Editing a nanobody against pyroglutamyl-peptidase I

The starting design was a 113-residue nanobody set against pyroglutamyl-peptidase I from Bacillales, an enzyme that removes pyroglutamate from the N terminus of peptides.

Target sequence: MEKLLLTGFEPFLSNPINPTMEVVQALNGKSIGQYEIIGHVLSVDFAKAPEQFLALVEEVKPTIIVSLGLAAGITKISPERVALNVKDGEKDNAGNAFEDAPIKEDGDVAYLSTLPIRKIVNRLNSAGYPTAISNSAGTYLCNNIMYEGLYYAAKNEAIRAAGFIHIPASFELAIEHGRIPGWSMRDLTAAIELALDVCVGKNAG

Starting nanobody: DVQLQASGGGSVQAGGSLRLSCVASQNISGIHIVGWYRQVPGSQRERVALIQDETIAYAGSVEGRFTISRDNAKNSIYLQMNNLKPEDSAVYYCRAQDSDVYWGQGTQVTVSS

Computed backbone of the complex, before any changes:
Amino acid sequence: MEKLLLTGFEPFLSNPINPTMEVVQALNGKSIGQYEIIGHVLSVDFAKAPEQFLALVEEVKPTIIVSLGLAAGITKISPERVALNVKDGEKDNAGNAFEDAPIKEDGDVAYLSTLPIRKIVNRLNSAGYPTAISNSAGTYLCNNIMYEGLYYAAKNEAIRAAGFIHIPASFELAIEHGRIPGWSMRDLTAAIELALDVCVGKNAG
Amino acid sequence: DVQLQASGGGSVQAGGSLRLSCVASQNISGIHIVGWYRQVPGSQRERVALIQDETIAYAGSVEGRFTISRDNAKNSIYLQMNNLKPEDSAVYYCRAQDSDVYWGQGTQVTVSS
């Protein structure tokens, strides 16, 4: 059974919940075709999260990496096209903040997703899940993890595809926040499961 | 399955040029990601150039010297390699990617000092 590594994040400061945790937990251990989904939740910590992520990649030895992050306020599932070699953002959960710092001193300026992002968008929209490609994952931990995965994959052919998908807030988070749109956790989970199905290839499974 | 046939490799002096071609067995216009990778003995294949839809990215080591292109009418992917250096010596593989990944058989590029 080939392995798909699916990651999400713990809650961040003012958000008491993170729907990516729930999606990852719901899909962990499920099979899609010849793939087993191996789900893990990463710390919101600029020092720890990359180490956790790389350790998981080394241990799991996945063929596909899909990382999830919350983008509170967006209305659509958003597969990310590009990761930038930049750390620049607010304090993480450990109080670390960076401004215009590189993720990898020796890394390329950017890496493009190798997930089938156009097919993901088309398939999800056809199933009734609003989805659009995003051309900026920001410069916080989501972008950092996307960059780390693509950096590793560019030098490790065993990883067929890697990339990042931002998701909207859940209803539960929207209620707590009070000023952002939300999706049901059922729809978020179903949409991501369908995106993973596109990544693994239906004819292969 | 898509089958890819790579060609255009050879021996060239440093500073020279080569053009690699990769012809697909069937229409690849619906394949969103195509690229070129290279491998030196004892290493894994490394990405050299990638086209994702209309967006192009290059490895830093080849930026400004190599140009990837595709011609959907000819079911072909190309890599124009200029100002070649000895460290560019490798077997070059074309790759087409959707949910599945298809590799060409490789074509050897040798650059002498």
């Amino acid at each position: 059974m080939e392995k798909l590594l699916l990651t999400g994040f713990e809650p961040f400061l003012s958000n008491p919940i993170n729907p990516t945790m729930e999606v990852v937990q719901a899909l962990n251990g499920k099979s899609i075709g010849q793939y087993e989904i191996i789900g893990h939740v990463l710390s919101v910590d600029f020092a720890k999260a990359p180490e956790q992520f790389l350790a998981l990649v080394e241990e799991v030895k996945p063929t596909i990496i899909v990382s999830l992050g919350l983008a509170a306020g967006i209305t659509k599932i958003s597969p990310e096209r590009v990761a930038l070699n930049v750390k620049d953002g607010e304090k993480d959960n450990a109080g670390n903040a960076f401004e215009d710092a590189p993720i990898k001193e020796d890394g390329d300026v950017a890496y493009l997703s190798t997930l089938p992002i156009r097919k993901i968008v088309n398939r999800l929209n056809s199933a009734g899940y609003p989805t659009a490609i995003s051309n900026s994952a920001g410069t916080y931990l989501c972008n950092n993890i996307m960059y780390e995965g693509l950096y590793y994959a560019a030098k490790n052919e065993a990883i067929r595809a890697a990339g990042f998908i931002h998701i909207p807030a859940s209803f539960e988070l929207a209620i707590e926040h009070g000023r952002i749109p939300g999706w049901s956790m059922r729809d978020l989970t179903a949409a991501i499961e369908l995106a993973l199905d596109v990544c693994v290839g239906k004819n292969a499974g | 399955d898509v089958q890819l046939q790579a060609s255009g490799g050879g021996s060239v002096q440093a500073g020279g040029s080569l053009r690699l071609s990769c012809v697909a067995s069937q229409n690849i216009s619906g394949i969103h990601i195509v690229g070129w990778y290279r491998q030196v003995p004892g290493s894994q294949r490394e990405r050299v150039a990638l086209i994702q839809d209309e967006t192009i990215a290059y490895a830093g080591s080849v930026e400004g010297r190599f140009t990837i292109s595709r011609d959907n009418a000819k079911n072909s992917i190309y890599l124009q390699m200029n100002n070649l250096k000895p460290e560019d010596s490798a077997v070059y593989y074309c790759r087409a990617q959707d949910s599945d990944v298809y590799w060409g058989q490789g074509t050897q590029v040798t650059v002498s000092s």

Residues are numbered sequentially along each chain, not by an antibody scheme. The binder's CDR1 lay against target T114 and R118, while CDR2 covered target L112 and made polar contacts with R81 and S113. CDR3 gathered around target R160 and reached K119. The framework also took part, with binder R45 forming a salt bridge to target E157 and binder R47 pairing its backbone with that of target A154. All structures and binding outcomes here were computed, and none was measured.

1. The first step was Q52->Y + V101->E. In CDR2, binder Q52 had hydrogen-bonded to target R81 and the S113 backbone and rested against I117. In CDR3, binder V101 had leaned on target R160. In the model, the pair appeared to leave the nanobody far worse at binding, and no reliable pose emerged. The tyrosine may have been too bulky for a site so near the target backbone, but neither edit was tested alone.

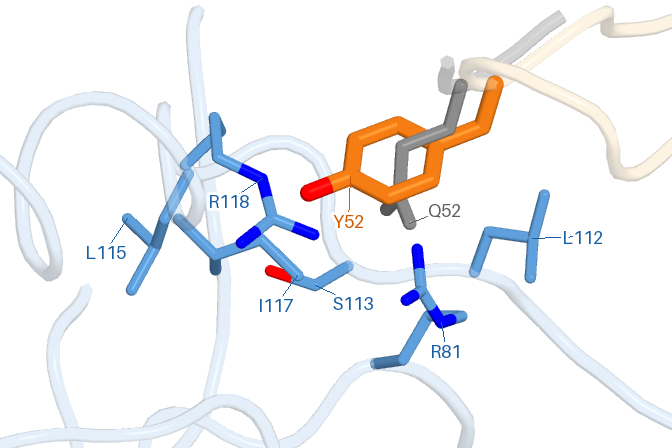
Q52->Y near target R81, S113 and I117, with the old side chain gray, the new one orange and target residues blue. Each close-up shows one of several predicted models, with close polar atoms joined by dashes; a bond that most other predictions lack is treated as absent in the text.

2. Next came H32->Y + I33->L + T55->D. In CDR1, binder H32 had touched target R118 and binder I33 target T114, while T55 in CDR2 had lain against target L112. The variant's predicted bond with the target was stronger than at the start, and it became the working design. Binder Y32 hydrogen-bonded to the target T114 backbone and lay along L115 and P116. Binder L33 stayed on target T114, and binder D55 kept target L112 while adding a salt bridge to R81. Nearby, the binder G30 backbone bonded to target K119, and binder Q52 exchanged target R81 for the L115 backbone. The ring's fit along the loop and the new charge pair were both plausible contributors.

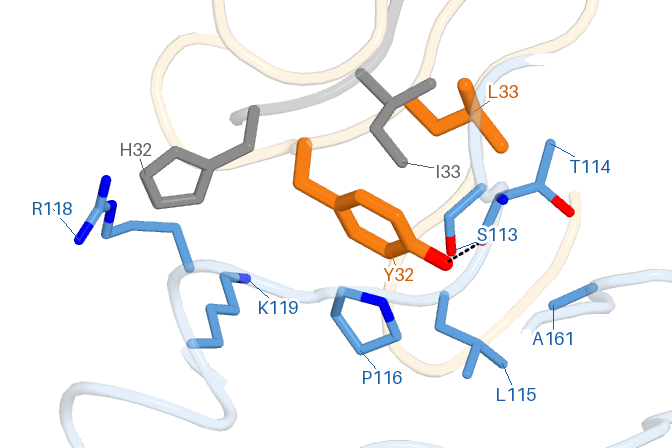
H32->Y + I33->L beside target T114, L115, P116 and R118.

3. Q52->N + E54->G changed CDR2. Binder Q52 had bonded to the backbone of target S113 and L115, whereas binder E54 had no lasting contact. Adding these edits was predicted to tighten binding, and both were carried forward. N52 made the same hydrogen bonds and G54 still had no steady partner, so the contacts did not explain the gain. A shorter amide may have cost less to hold still, or glycine may have eased the turn.

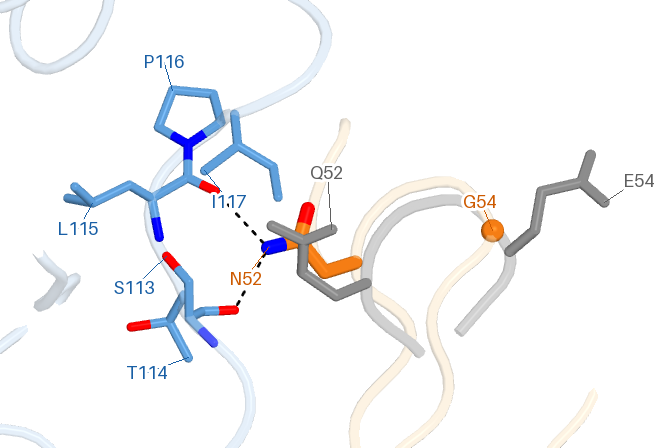
Q52->N + E54->G with the target stretch from S113 to I117.

4. L33->Q replaced the CDR1 leucine that rested on target T114. The edit was a predicted loss for binding and was dropped. Binder Q33 only grazed target T114 and R160. Although new contacts appeared elsewhere, binder R47 lost target D108 and Y111, and binder A57 lost its hold on target L112. A polar amide was probably a poorer partner than leucine for the threonine's methyl group.

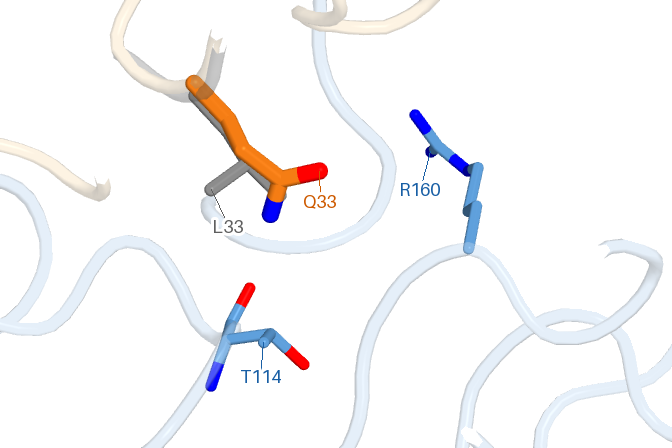
L33->Q with target T114 and R160.

5. This step combined A57->G + D100->R. Binder A57 in CDR2 had sat against target L112, and binder D100 in CDR3 had brushed target R160. Once the edits were introduced, the nanobody became a far weaker binder in the model, so the working design stood. G57 and R100 made only faint contact with those same partners, and binder R47 lost its salt bridge to target D108. Placing a positive charge near target R160 may have caused repulsion, though this step alone could not assign the loss.

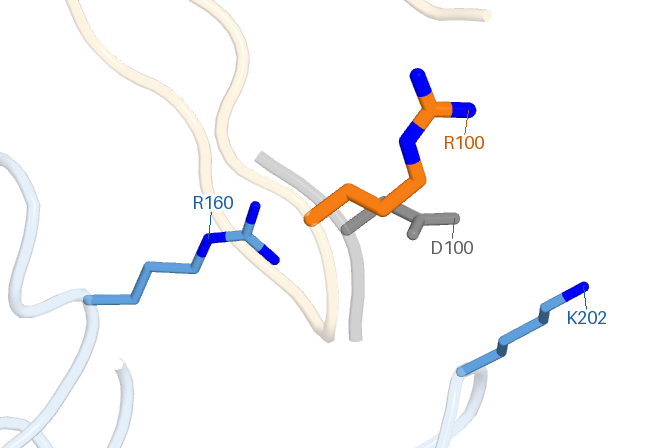
D100->R near target R160 and K202.

6. Y32->N + D53->Y + Y58->E followed. Binder Y32 had engaged the target loop from T114 to P116, while D53 and Y58 in CDR2 had skimmed target R118 and D108, respectively. In the model, the edits appeared to leave the nanobody much worse at binding, and they were set aside. The variant could not be placed with confidence. Removing the ring from the loop was one likely cause, with the other edits also suspect.

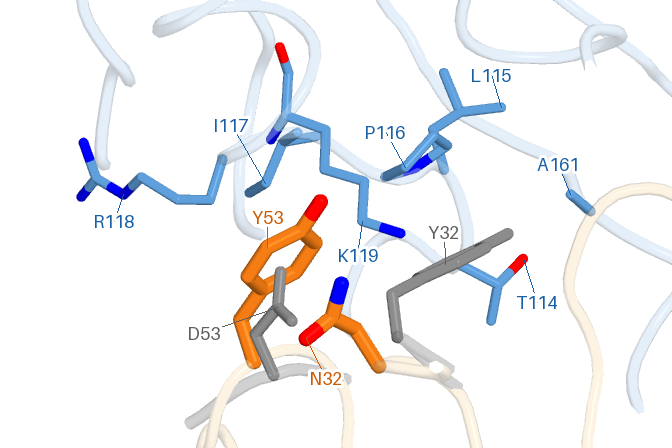
Y32->N + D53->Y, with the variant laid onto the earlier design's pose, near target T114, P116 and R118.

7. In L33->V + I56->F, binder L33 had contacted target T114, and I56 in CDR2 had only just reached target L112. The computed bond with the target was far weaker than in the working design, and neither edit was kept. No trustworthy pose was available to show why. Valine may have been too short to reach the threonine, or phenylalanine too large for its place in CDR2.

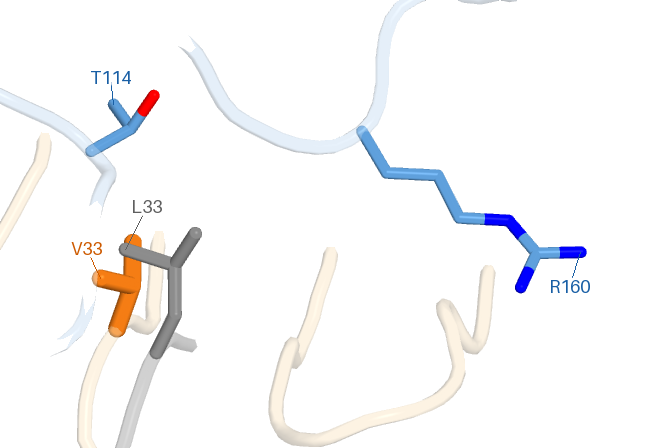
L33->V with target T114 and R160.

8. D53->Y + D100->G replaced binder aspartates that had lightly touched target R118 and R160, respectively. Adding the pair was expected to make binding far weaker, and it was discarded. The model found no dependable placement. The aspartates may have offered useful negative charge near those arginines, or helped shape their own loops. D53->Y had also featured in step 6, but it was not isolated in either case.

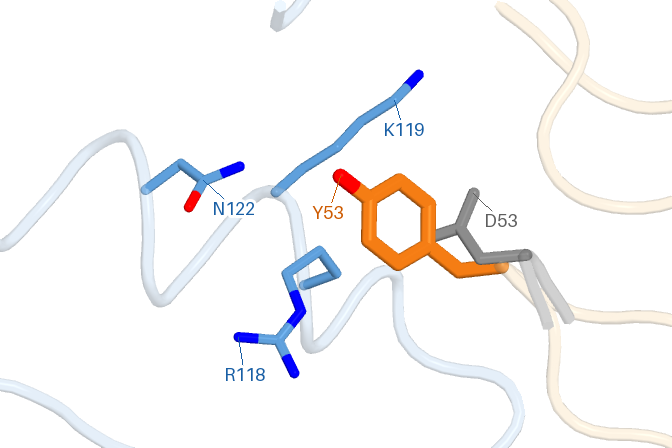
D53->Y, with the variant laid onto the earlier design's pose, near target R118, K119 and N122.

9. L33->E returned to the binder leucine lying on target T114. The edit was a large predicted loss for binding, so leucine stayed. The pose became uncertain. Together with step 4, this suggested a preference for a nonpolar side chain here, since a carboxylate costs even more than an amide to withdraw from water.

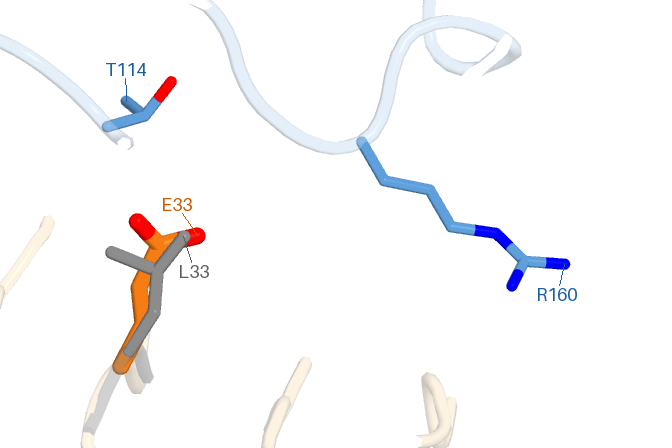
L33->E with target T114 and R160.

10. The next step was Y32->W + S99->N + V101->Q. Binder Y32 had bonded to the target T114 backbone and covered L115 and P116. In CDR3, S99 had met target R160 and G201, and V101 had rested on R160. With these edits the nanobody became a far weaker binder in the prediction, and none was retained. Binder W32 touched target P116 and K119 but lacked the bond to T114, and binder G30 lost its bond to target K119. Binder N99 and Q101 preserved their predecessors' contacts. This hinted that the larger ring fitted poorly, without proving it responsible.

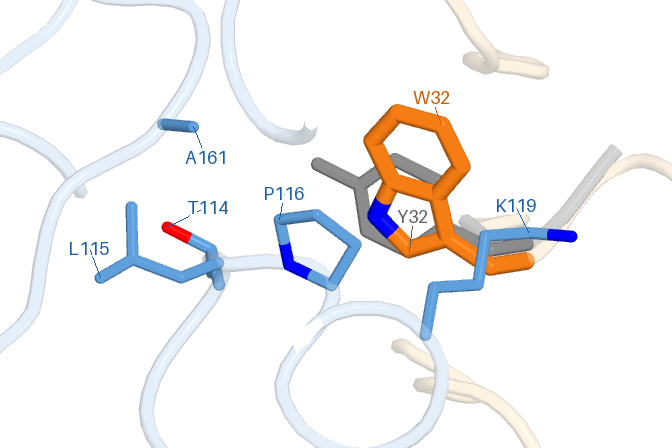
Y32->W beside target T114, L115, P116 and K119.

11. Q97->Y changed a CDR3 glutamine that had lain against target R160 and hydrogen-bonded to its backbone. In the model, the edit appeared to leave the nanobody better at binding, and it joined the working design. Binder Y97 pressed against target R160 without that hydrogen bond, while binder R95 gained one to the same backbone. Binder S99 lost its bond there, and binder R47 lost target D108 and Y111. An aromatic ring offers a broad face to an arginine, which may have outweighed those losses.

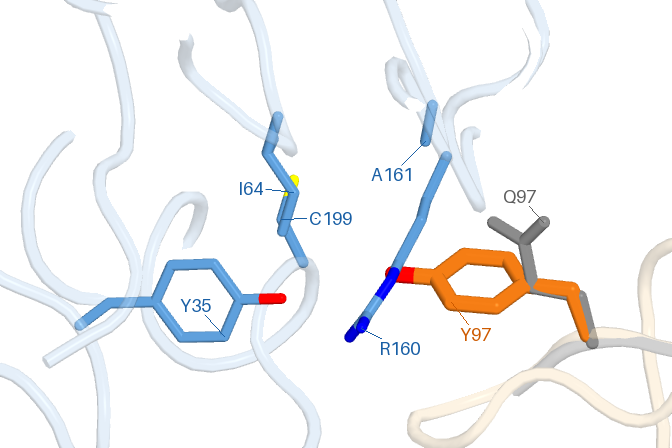
Q97->Y among target Y35, I64, R160, A161 and C199.

12. Y32->D + N52->Q altered binder residues that both gripped the target backbone, Y32 at T114 and N52 at S113 and L115. The variant's modelled bond with the target was much weaker than in the working design, which was kept. No convincing pose was found. Glutamine at position 52 had made those backbone bonds in step 2, so exchanging the ring for a small charged group seemed the likelier main cause.

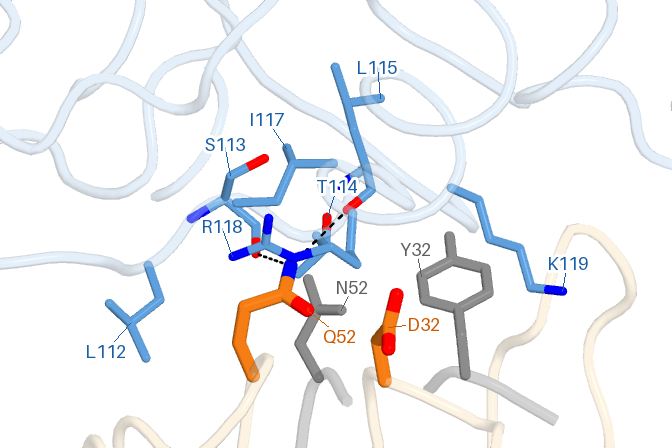
Y32->D + N52->Q near target S113, T114, L115 and K119.

13. A57->G, now alone, removed the binder methyl group that met target L112. The edit was predicted to make binding tighter and was carried forward. Binder G57 scarcely reached that leucine, and no new contact explained the gain. Glycine may have relieved crowding or allowed a better backbone shape. The result pointed to D100->R as the problem in step 5, although the working design had changed in between.

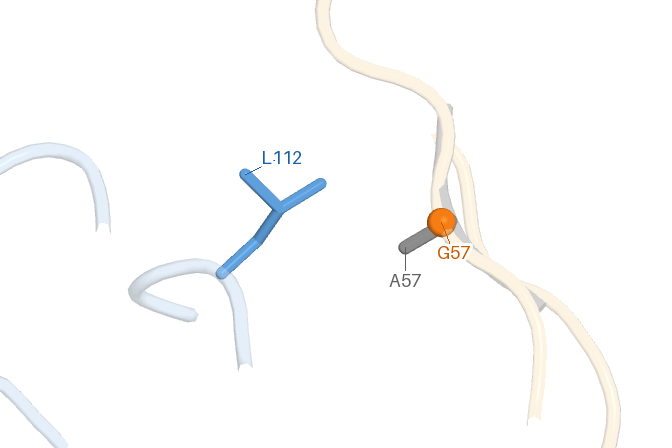
A57->G beside target L112.

14. R95->L replaced the CDR3 arginine that hydrogen-bonded to the backbone of target R160. This was a large loss for computed binding, and the arginine was retained. Binder L95 found no steady partner, and the nanobody adopted a different pose. Leucine's side chain cannot donate a hydrogen bond, so the edit may have removed an anchor that set the orientation.

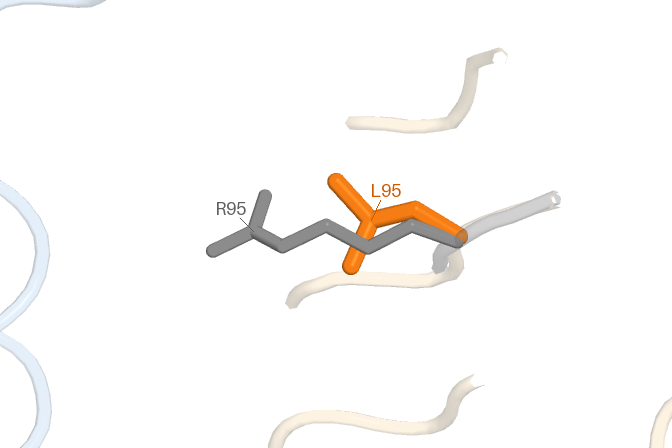
R95->L, with the old binder laid onto the new pose and no target residue close enough to be drawn.

15. Y32->H + D55->E + Y97->Q spanned the CDRs. Binder Y32 had held the target loop from T114 to P116, binder D55 had met target R81 and L112, and binder Y97 had covered target R160. Once edited, the nanobody became a much weaker binder in the model, and the variant was dropped. Binder H32 touched only target P116, and binder E55 kept the salt bridge to target R81 but lost L112. Binder Q97 regained its bond to the target R160 backbone. Reversing step 11 probably contributed, as may the thinner packing at the other sites.

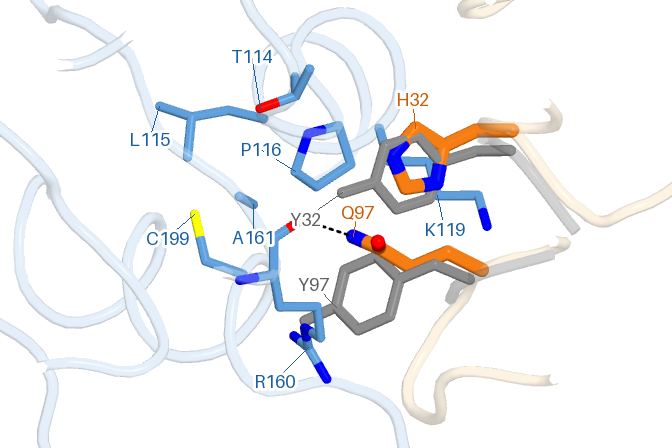
Y32->H + Y97->Q with target T114, L115, P116 and R160.

16. G57->V placed a branched side chain where the binder glycine had hardly touched target L112. In the model, the edit appeared to leave the nanobody far worse at binding, and glycine stayed. Binder V57 did settle against target L112, and binder R47 regained target Y111. However, binder L33 lost target T114, binder Q44 its hydrogen bond to target N156, and binder R45 its salt bridge to target E157. The added bulk probably shifted the nanobody at the expense of distant contacts.

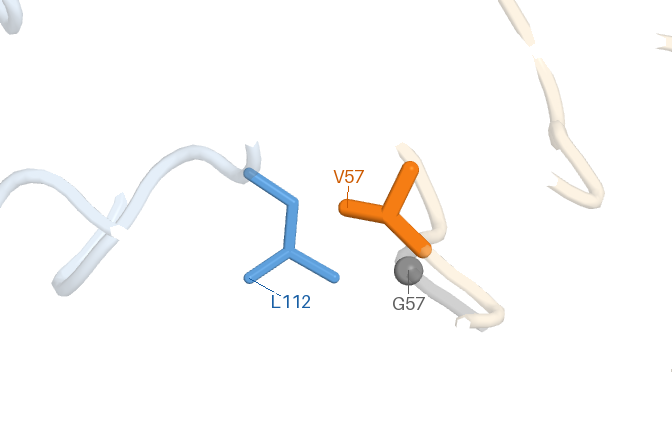
G57->V beside target L112.

The best design overall was the one from step 13, carrying H32->Y + I33->L + Q52->N + E54->G + T55->D + A57->G + Q97->Y. It was predicted to bind far better than the start, with a confidently modelled interface.

Final nanobody: DVQLQASGGGSVQAGGSLRLSCVASQNISGIYLVGWYRQVPGSQRERVALINDGDIGYAGSVEGRFTISRDNAKNSIYLQMNNLKPEDSAVYYCRAYDSDVYWGQGTQVTVSS

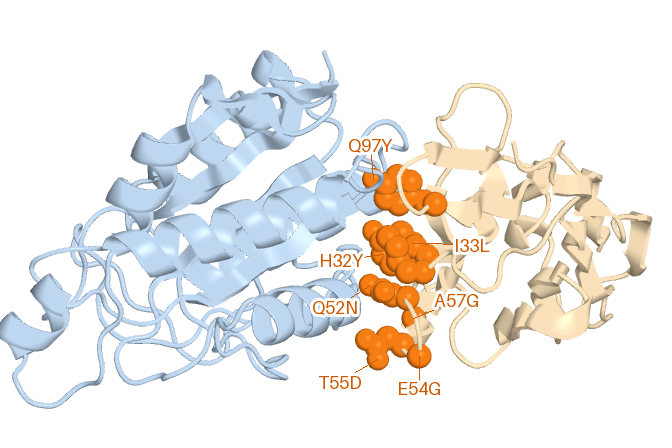
The whole final complex, with the target pale blue, the binder pale orange and side chains that differ from the start as orange spheres.

The predictions favored a binder that gripped the target loop from S113 to P116, with tyrosine at binder position 32, leucine at 33 and a short amide at 52. Around target R160, they favored binder R95 as a hydrogen-bond donor and an aromatic ring at binder position 97. Binder D55 paired with target R81, and framework residues Q44, R45, R47 and W103 held the patch formed by target A154, N156 and E157. Facing target L112, smaller was better at binder position 57, with glycine ahead of alanine and valine far behind. Single edits supported the choices at binder positions 33, 57, 95 and 97, while those at 32, 52 and 55 rested on combined edits. The predictions disfavored polar or charged residues at 33, bulk at 57 and leucine at 95. Less certainly, they also argued against replacing binder Y32, or binder D53 and D100 near the target's arginines.